Biochemist: Our starting design is a 66-residue minibinder against a haloacid dehalogenase from Globicatella.

The binder sequence is: QTIEEIKYDLRQALKELWAPIMSEVVALKRKKKKGSGGEQIIYQAQIDALEAEAARVDQGIEALSQ

The target sequence is: MKAFIFDMDGVIIDSEKYYALAIQRVVNDYGHEVDQEYTNQFIGTTNTYTWTRIIADFQIDSTPAELTEKMMAYKEQLDEDDGLIFYPGILDLLKRLKAHGFRLAIASSSGMKEIQQTVDVLNAQDYFDFLVSGEAINLSKPDPGIYLHTAKLLEMEPSQCIVIEDSHNGARAAKAAGMYCIGYIDTHYPAQDLSMVDQKIYHHDELDLDQLIQTVYGE

The predicted pose of the binder on its target:
Amino acid sequence: MKAFIFDMDGVIIDSEKYYALAIQRVVNDYGHEVDQEYTNQFIGTTNTYTWTRIIADFQIDSTPAELTEKMMAYKEQLDEDDGLIFYPGILDLLKRLKAHGFRLAIASSSGMKEIQQTVDVLNAQDYFDFLVSGEAINLSKPDPGIYLHTAKLLEMEPSQCIVIEDSHNGARAAKAAGMYCIGYIDTHYPAQDLSMVDQKIYHHDELDLDQLIQTVYGE
Amino acid sequence: QTIEEIKYDLRQALKELWAPIMSEVVALKRKKKKGSGGEQIIYQAQIDALEAEAARVDQGIEALSQ
Repeated sequence: MKAFIFDMDGVIIDSEKYYALAIQRVVNDYGHEVDQEYTNQFIGTTNTYTWTRIIADFQIDSTPAELTEKMMAYKEQLDEDDGLIFYPGILDLLKRLKAHGFRLAIASSSGMKEIQQTVDVLNAQDYFDFLVSGEAINLSKPDPGIYLHTAKLLEMEPSQCIVIEDSHNGARAAKAAGMYCIGYIDTHYPAQDLSMVDQKIYHHDELDLDQLIQTVYGE
Repeated sequence: QTIEEIKYDLRQALKELWAPIMSEVVALKRKKKKGSGGEQIIYQAQIDALEAEAARVDQGIEALSQ
């Protein structure tokens, strides 16, 4: 039995582009202008830290909670108006995985609404056996709990699961769960420390599923 | 736990320490703006102390990013 578990943000969709644009729009509403080089420093940080830093940088008369709310509203508007940005090769990878007998899941830090939207827009509902929201079950990376929970839903031992992740904390969670971890790297963003992963790829088409099956499952 | 994982976790903890210090600075600046002359002096002294502490935390964040 084989299982493949997807992180969503940074693997299936490029959500960082729209978060960067949303931050830029909020900052612009207060009379200032920033670019992606500035917003890159906040990738992987909390919303509280992000907005406290921006408030201090630009002397904005607001609170981190208020600015987070504005950012999320702009992010949602970008998703709806401009459409989700899917990484190339993702649908073909899903098809190849199913053809090789993999059970599939998404395990994401995002809310279930965002996960369901992603699957709906990709028209991929029938590929995934489970959709798991870390937010909905209150389990956050780098704690392995989301991946262990997902393996339990799939009725798989952790050693039978392969994870694809783009983040330091996500990769730590997968390895702490005892899973094989593929690091997916988008070079448009600052490099993350993925030194703990078992394999690194820059395009989903790089995955040789016959090789991967041999490596993880033996024979 | 690797040294790089420990450095990452400590850097995030320092950011969590930095944020409430600077949030208090922002709040004190608002109080100073509305205060009398004597109150403004007191608030400014508090702001100066907190900004110095935040700067020391920032130095730690920077060092752990090396």

How does the binder sit?

Structural biologist: Its first helix does most of the work. Near one end, binder Glu5 and Asp9 form salt bridges with target Arg172, binder Tyr8 lies against target His168 and Asn169, and binder Glu4 sits near the like-charged target Asp193. Midway, binder Lys15 and Trp18 meet target Tyr49, with Trp18 also covering target Thr52 and Arg53. Farther along, binder Val26 touches target Ile55, and binder Arg30 pairs with target Asp61. From the second helix, binder Asp58 pairs with target Arg53. All the structures and binding effects we discuss are computed, not measured.

Biochemist: What happens with binder Lys15 to Tyr?

Structural biologist: Predicted affinity is much lower. Lysine rests against target Tyr49, whereas the mutant has no reliable placement. A rigid ring may fit poorly where a flexible, positive chain lay.

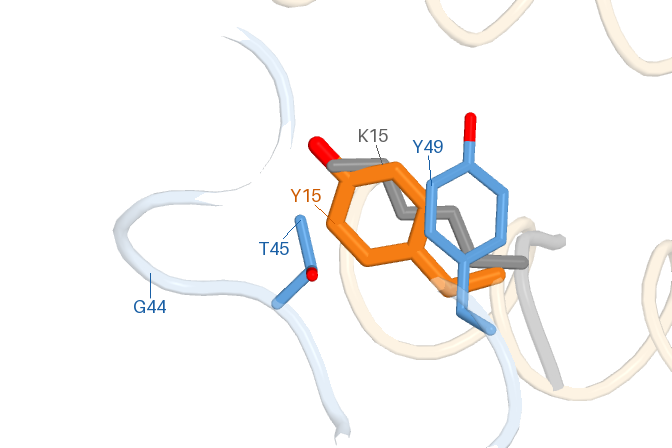
Binder Lys15 to Tyr, with the old side chain in gray, the new one in orange, and target Gly44, Thr45 and Tyr49 in blue. Here and below, any dashes link polar atoms that lie close in one sampled model; a bond that most other predictions lack is treated as absent in the text.

Biochemist: And binder Val26 to Glu?

Structural biologist: It ranks about the same, so the parent, our best design so far, stays. Glutamate still touches target Ile55, presumably through its carbon stem, although binder Arg30 loses its salt bridge to target Asp61.

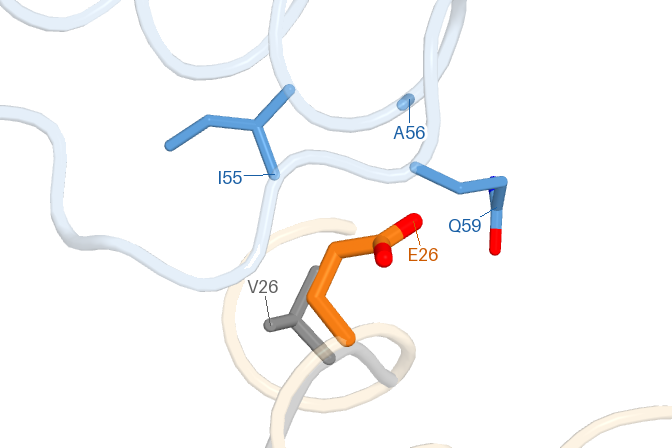
Binder Val26 to Glu, beside target Ile55, Ala56 and Gln59.

Biochemist: What about binder Lys15 to Asn?

Structural biologist: That is predicted to weaken binding greatly, and no trustworthy pose emerges. Asparagine is short and neutral, so it may be unable to replace lysine along the ring of target Tyr49.

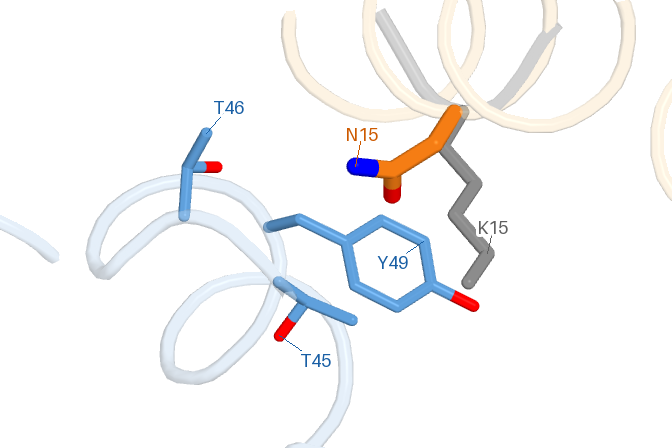
Binder Lys15 to Asn, overlaid on the parent's pose, with target Thr45, Thr46 and Tyr49.

Biochemist: How does binder Glu5 to Leu fare?

Structural biologist: It ranks lower. Glutamate both lies against target Arg172 and pairs with its charge. Leucine could offer only the packing, though the mutant's position is too uncertain to confirm even that.

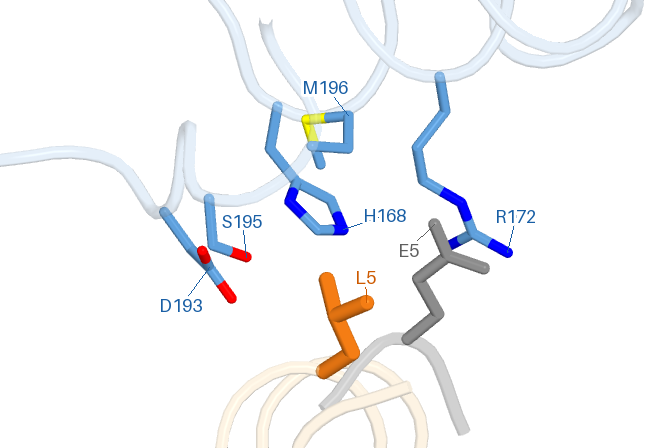
Binder Glu5 to Leu, near target His168, Arg172 and Asp193.

Biochemist: And binder Glu5 to Arg?

Structural biologist: This mutant is predicted to bind more weakly. Its pose is unresolved, but a positive side chain facing target Arg172 would plausibly turn attraction into repulsion.

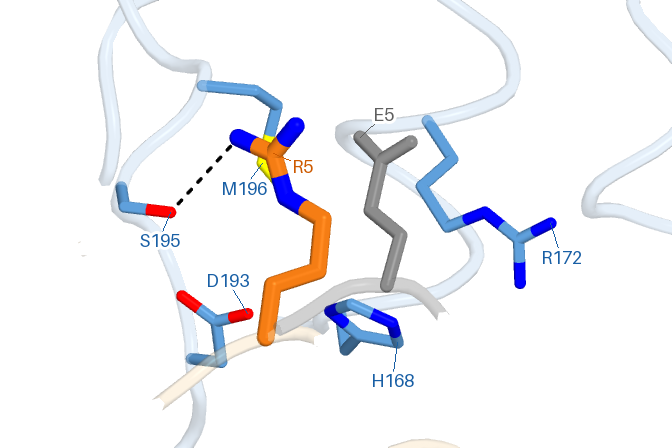
Binder Glu5 to Arg, near target His168, Arg172 and Asp193.

Biochemist: What does binder Glu5 to Gln do?

Structural biologist: It is predicted to diminish binding, again without a dependable pose. Glutamine has nearly glutamate's shape but cannot form a salt bridge with target Arg172. Together, these substitutions suggest that the negative charge matters here.

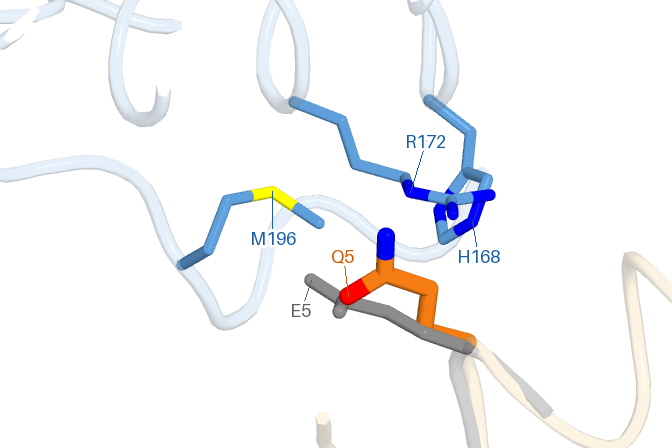
Binder Glu5 to Gln, overlaid on the parent's pose, with target His168, Arg172 and Met196.

Biochemist: On the second helix, what about binder Asp58 to Gln?

Structural biologist: Predicted affinity is lower, so the starting design remains the parent. Giving up the charge pair with target Arg53 is the likely cost, although the mutant cannot be placed with confidence.

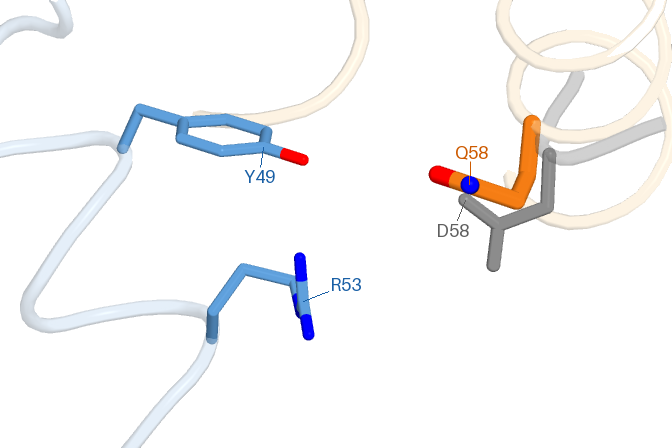
Binder Asp58 to Gln, with target Tyr49 and Arg53.

Biochemist: How about binder Val26 to Ile?

Structural biologist: It ranks higher and becomes the parent. Isoleucine keeps the contact with target Ile55 and also reaches target Thr52, so its extra carbon may fill the space better. Nearby, binder Lys29 gains a hydrogen bond to target Gln59, and binder Lys33 a salt bridge to target Asp61.

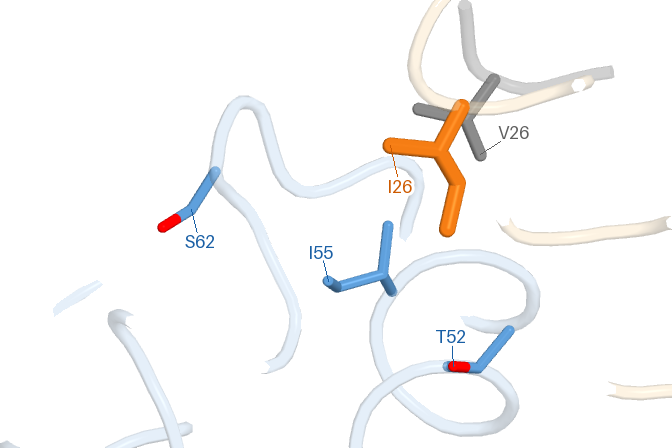
Binder Val26 to Ile, with target Thr52, Ile55 and Ser62.

Biochemist: What comes of binder Glu5 to Asp?

Structural biologist: Predicted affinity is essentially unchanged, and Glu5 stays. In this parent, glutamate simply rests against target Arg172. Aspartate does too, adding a hydrogen bond to target His168 but approaching the negative target Asp193. Those effects may cancel.

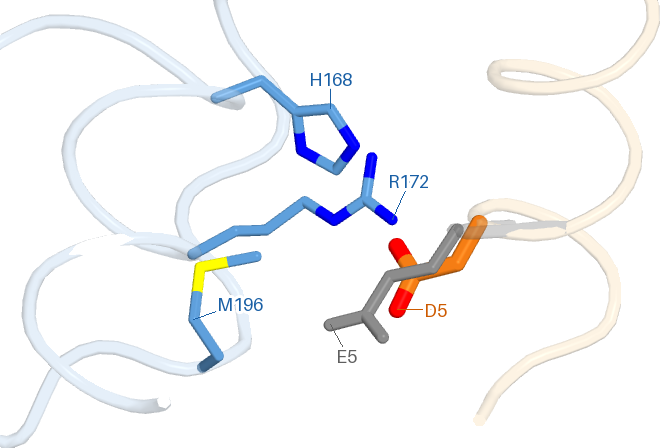
Binder Glu5 to Asp, with target His168, Arg172 and Met196.

Biochemist: And binder Ser23 to Val?

Structural biologist: It ranks level with the parent and is not kept. Like serine, valine only grazes target Thr52 and Pro64, and binder Ile26 loses its contact with that threonine.

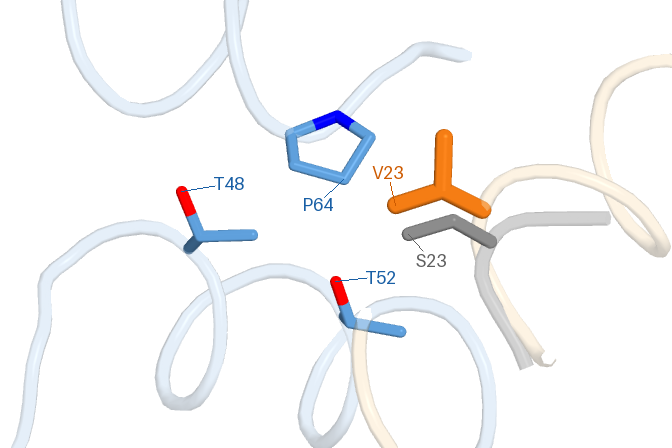
Binder Ser23 to Val, with target Thr48, Thr52 and Pro64.

Biochemist: What about binder Ser23 to Leu?

Structural biologist: This mutant is predicted to bind far more tightly and becomes the parent. Leucine settles against target Thr52 and Pro64, apparently spanning a gap that serine and valine are too short to close. Binder Arg30 also gains hydrogen bonds to the backbone of target Ile60 and Ser62. The gain comes even though binder Ile26, Lys29 and Lys33 let go of target Thr52, Gln59 and Asp61, respectively.

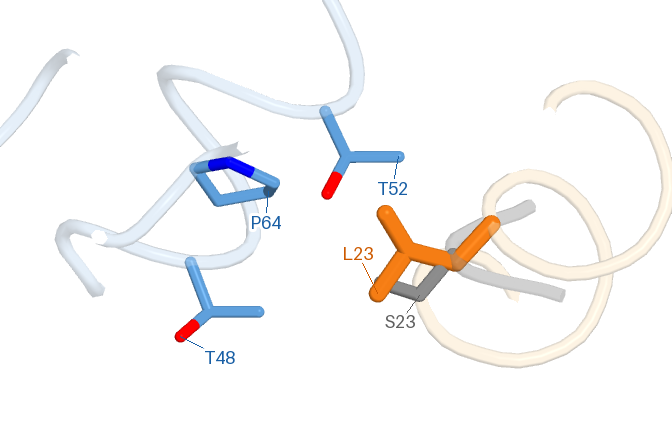
Binder Ser23 to Leu, with target Thr48, Thr52 and Pro64.

Biochemist: Suppose the binder takes Asp9 to Leu, Leu23 to Gln and Ile26 to Thr together?

Structural biologist: It ranks far lower, with no credible pose. The substitutions remove an acid paired with target Arg172 and put polar groups where the parent has hydrocarbon against target Thr52, Pro64 and Ile55. Any of them could hurt, and their effects cannot be separated.

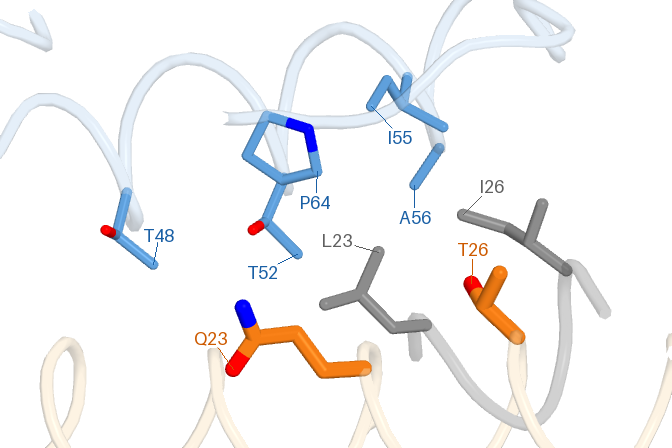
Binder Leu23 to Gln and Ile26 to Thr, with target Thr52, Ile55 and Pro64.

Biochemist: And binder Gln1 to Met, Lys15 to Arg and Pro20 to Ala?

Structural biologist: The combination is predicted to strengthen binding, and all three pass into the new parent. Binder Met1 only brushes target Arg172, as glutamine did. Binder Arg15 lies against target Thr45 and Tyr49, as lysine did in the outgoing parent, and neither residue at binder position 20 holds a steady contact. Elsewhere, binder Glu16 gains packing with target Thr46, while binder Arg30 loses its bond to the target Ile60 backbone. Alanine suits a helix better than proline, which may help, but the contacts single out no cause.

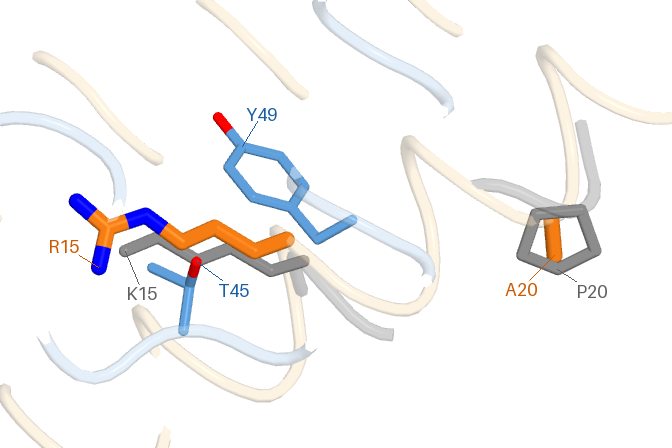
Binder Lys15 to Arg and Pro20 to Ala, with target Thr45 and Tyr49.

Biochemist: What about binder Glu16 to Asn, Ala19 to Leu and Arg30 to Ser?

Structural biologist: Predicted affinity is far lower. Binder position 16 loses its hydrogen bond and packing with target Thr46, and position 30 its links to target Asp61 and the Ser62 backbone. Binder Leu19 adds target Thr48 to alanine's contacts with Tyr49 and Thr52, but binder Gln12, Arg15 and Leu23 come away from target Gly44, Thr45 and Thr52, respectively. New contacts from binder Tyr8, Ile26 and Lys29 evidently fail to compensate. Lost polar anchors, crowding at position 19, or both could be responsible.

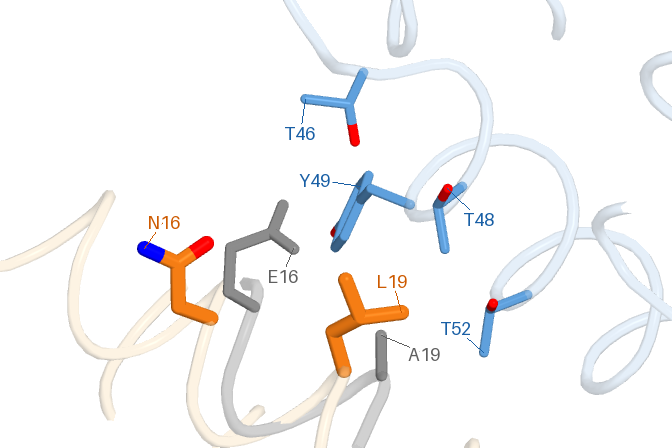
Binder Ala19 to Leu and Glu16 to Asn, with target Thr46, Thr48, Tyr49 and Thr52.

Biochemist: How do binder Glu5 to Asp, Asp9 to Asn and Ala19 to Ile fare together?

Structural biologist: They are predicted to diminish binding sharply. Binder Asp5 gains a salt bridge to target Arg172, while position 9 trades its own for a hydrogen bond. Binder Ile19 keeps target Tyr49 but exchanges target Thr52 for Thr48, and binder Gln12 and Glu16 detach from target Gly44 and Thr46. Since Glu5 to Asp alone was neutral in an earlier parent, suspicion falls on the other two.

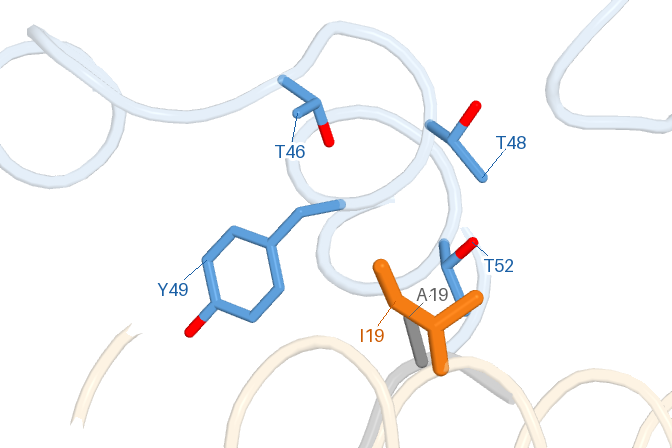
Binder Ala19 to Ile, with target Thr46, Thr48, Tyr49 and Thr52.

Biochemist: And binder Tyr8 to Ile, Arg15 to Glu and Arg30 to Gln?

Structural biologist: That mutant ranks lower. Binder Ile8 retains target His168 but not Asn169, and binder Glu15 retains target Tyr49 but not Thr45. Binder Gln30 offers a hydrogen bond to target Asp61 in place of arginine's salt bridge and backbone bond. Binder Trp18 picks up target Ala56, but binder Gln12 and Glu16 release target Gly44 and Thr46. The cost may be spread over several sites.

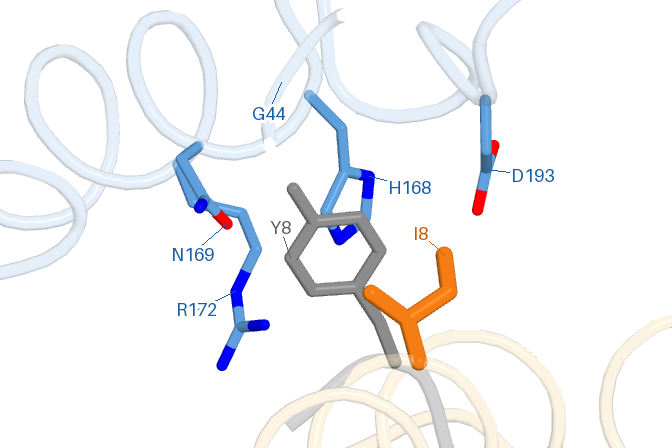
Binder Tyr8 to Ile, with target His168, Asn169 and Arg172.

Biochemist: What does binder Ala19 to His do?

Structural biologist: It is predicted to bind much more weakly, so the parent stands. Alanine tucks against target Tyr49 and Thr52, while the histidine mutant finds no convincing pose. Too little room is a reasonable inference, consistent with the mutants carrying leucine or isoleucine here.

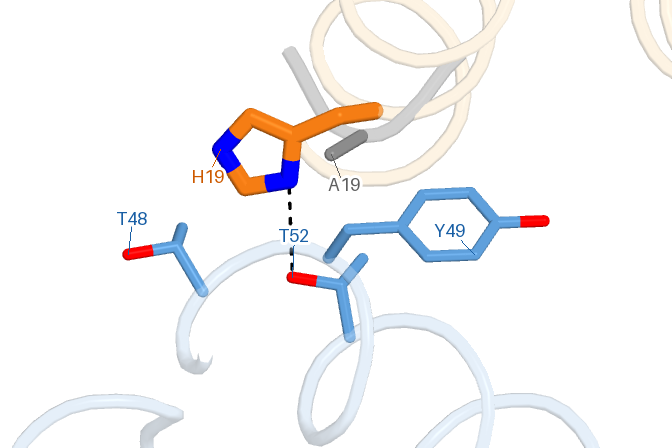
Binder Ala19 to His, with target Thr48, Tyr49 and Thr52.

Biochemist: Which design ranks highest overall?

Structural biologist: The one carrying Gln1 to Met, Lys15 to Arg, Pro20 to Ala, Ser23 to Leu and Val26 to Ile. Its predicted affinity is far higher than the starting design's, and its interface is modelled with confidence.

Its sequence is: MTIEEIKYDLRQALRELWAAIMLEVIALKRKKKKGSGGEQIIYQAQIDALEAEAARVDQGIEALSQ

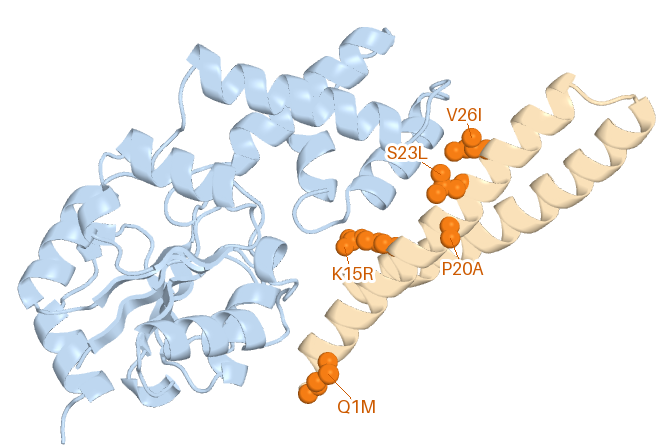
The final complex, with the target in pale blue, the binder in pale orange, and side chains that differ from the start as orange spheres.

Biochemist: So what does this target want from a binder?

Structural biologist: The predictions favor a helix with carefully sized nonpolar side chains. Binder Trp18 and a small Ala19 cover target Tyr49 and Thr52, binder Leu23 reaches target Thr52 and Pro64, and binder Ile26 meets target Ile55. Leucine at 23 gives the clearest single gain.

Around that core, they favor acids at binder positions 5 and 9 facing target Arg172, and another at 58 facing target Arg53. Long, positive side chains suit binder position 15, against target Tyr49, and position 30, beside target Asp61. Binder Tyr8 covers target His168 and Asn169, while binder Gln12 and Glu16 hydrogen-bond to the target loop at Gly44 and Thr46. Support for binder positions 8, 9, 12, 16, 18 and 30 comes only from modelled contacts or combined substitutions.

The predictions argue against bulk at binder position 19, tyrosine or asparagine at 15, and removing the negative charge at 5 or 58.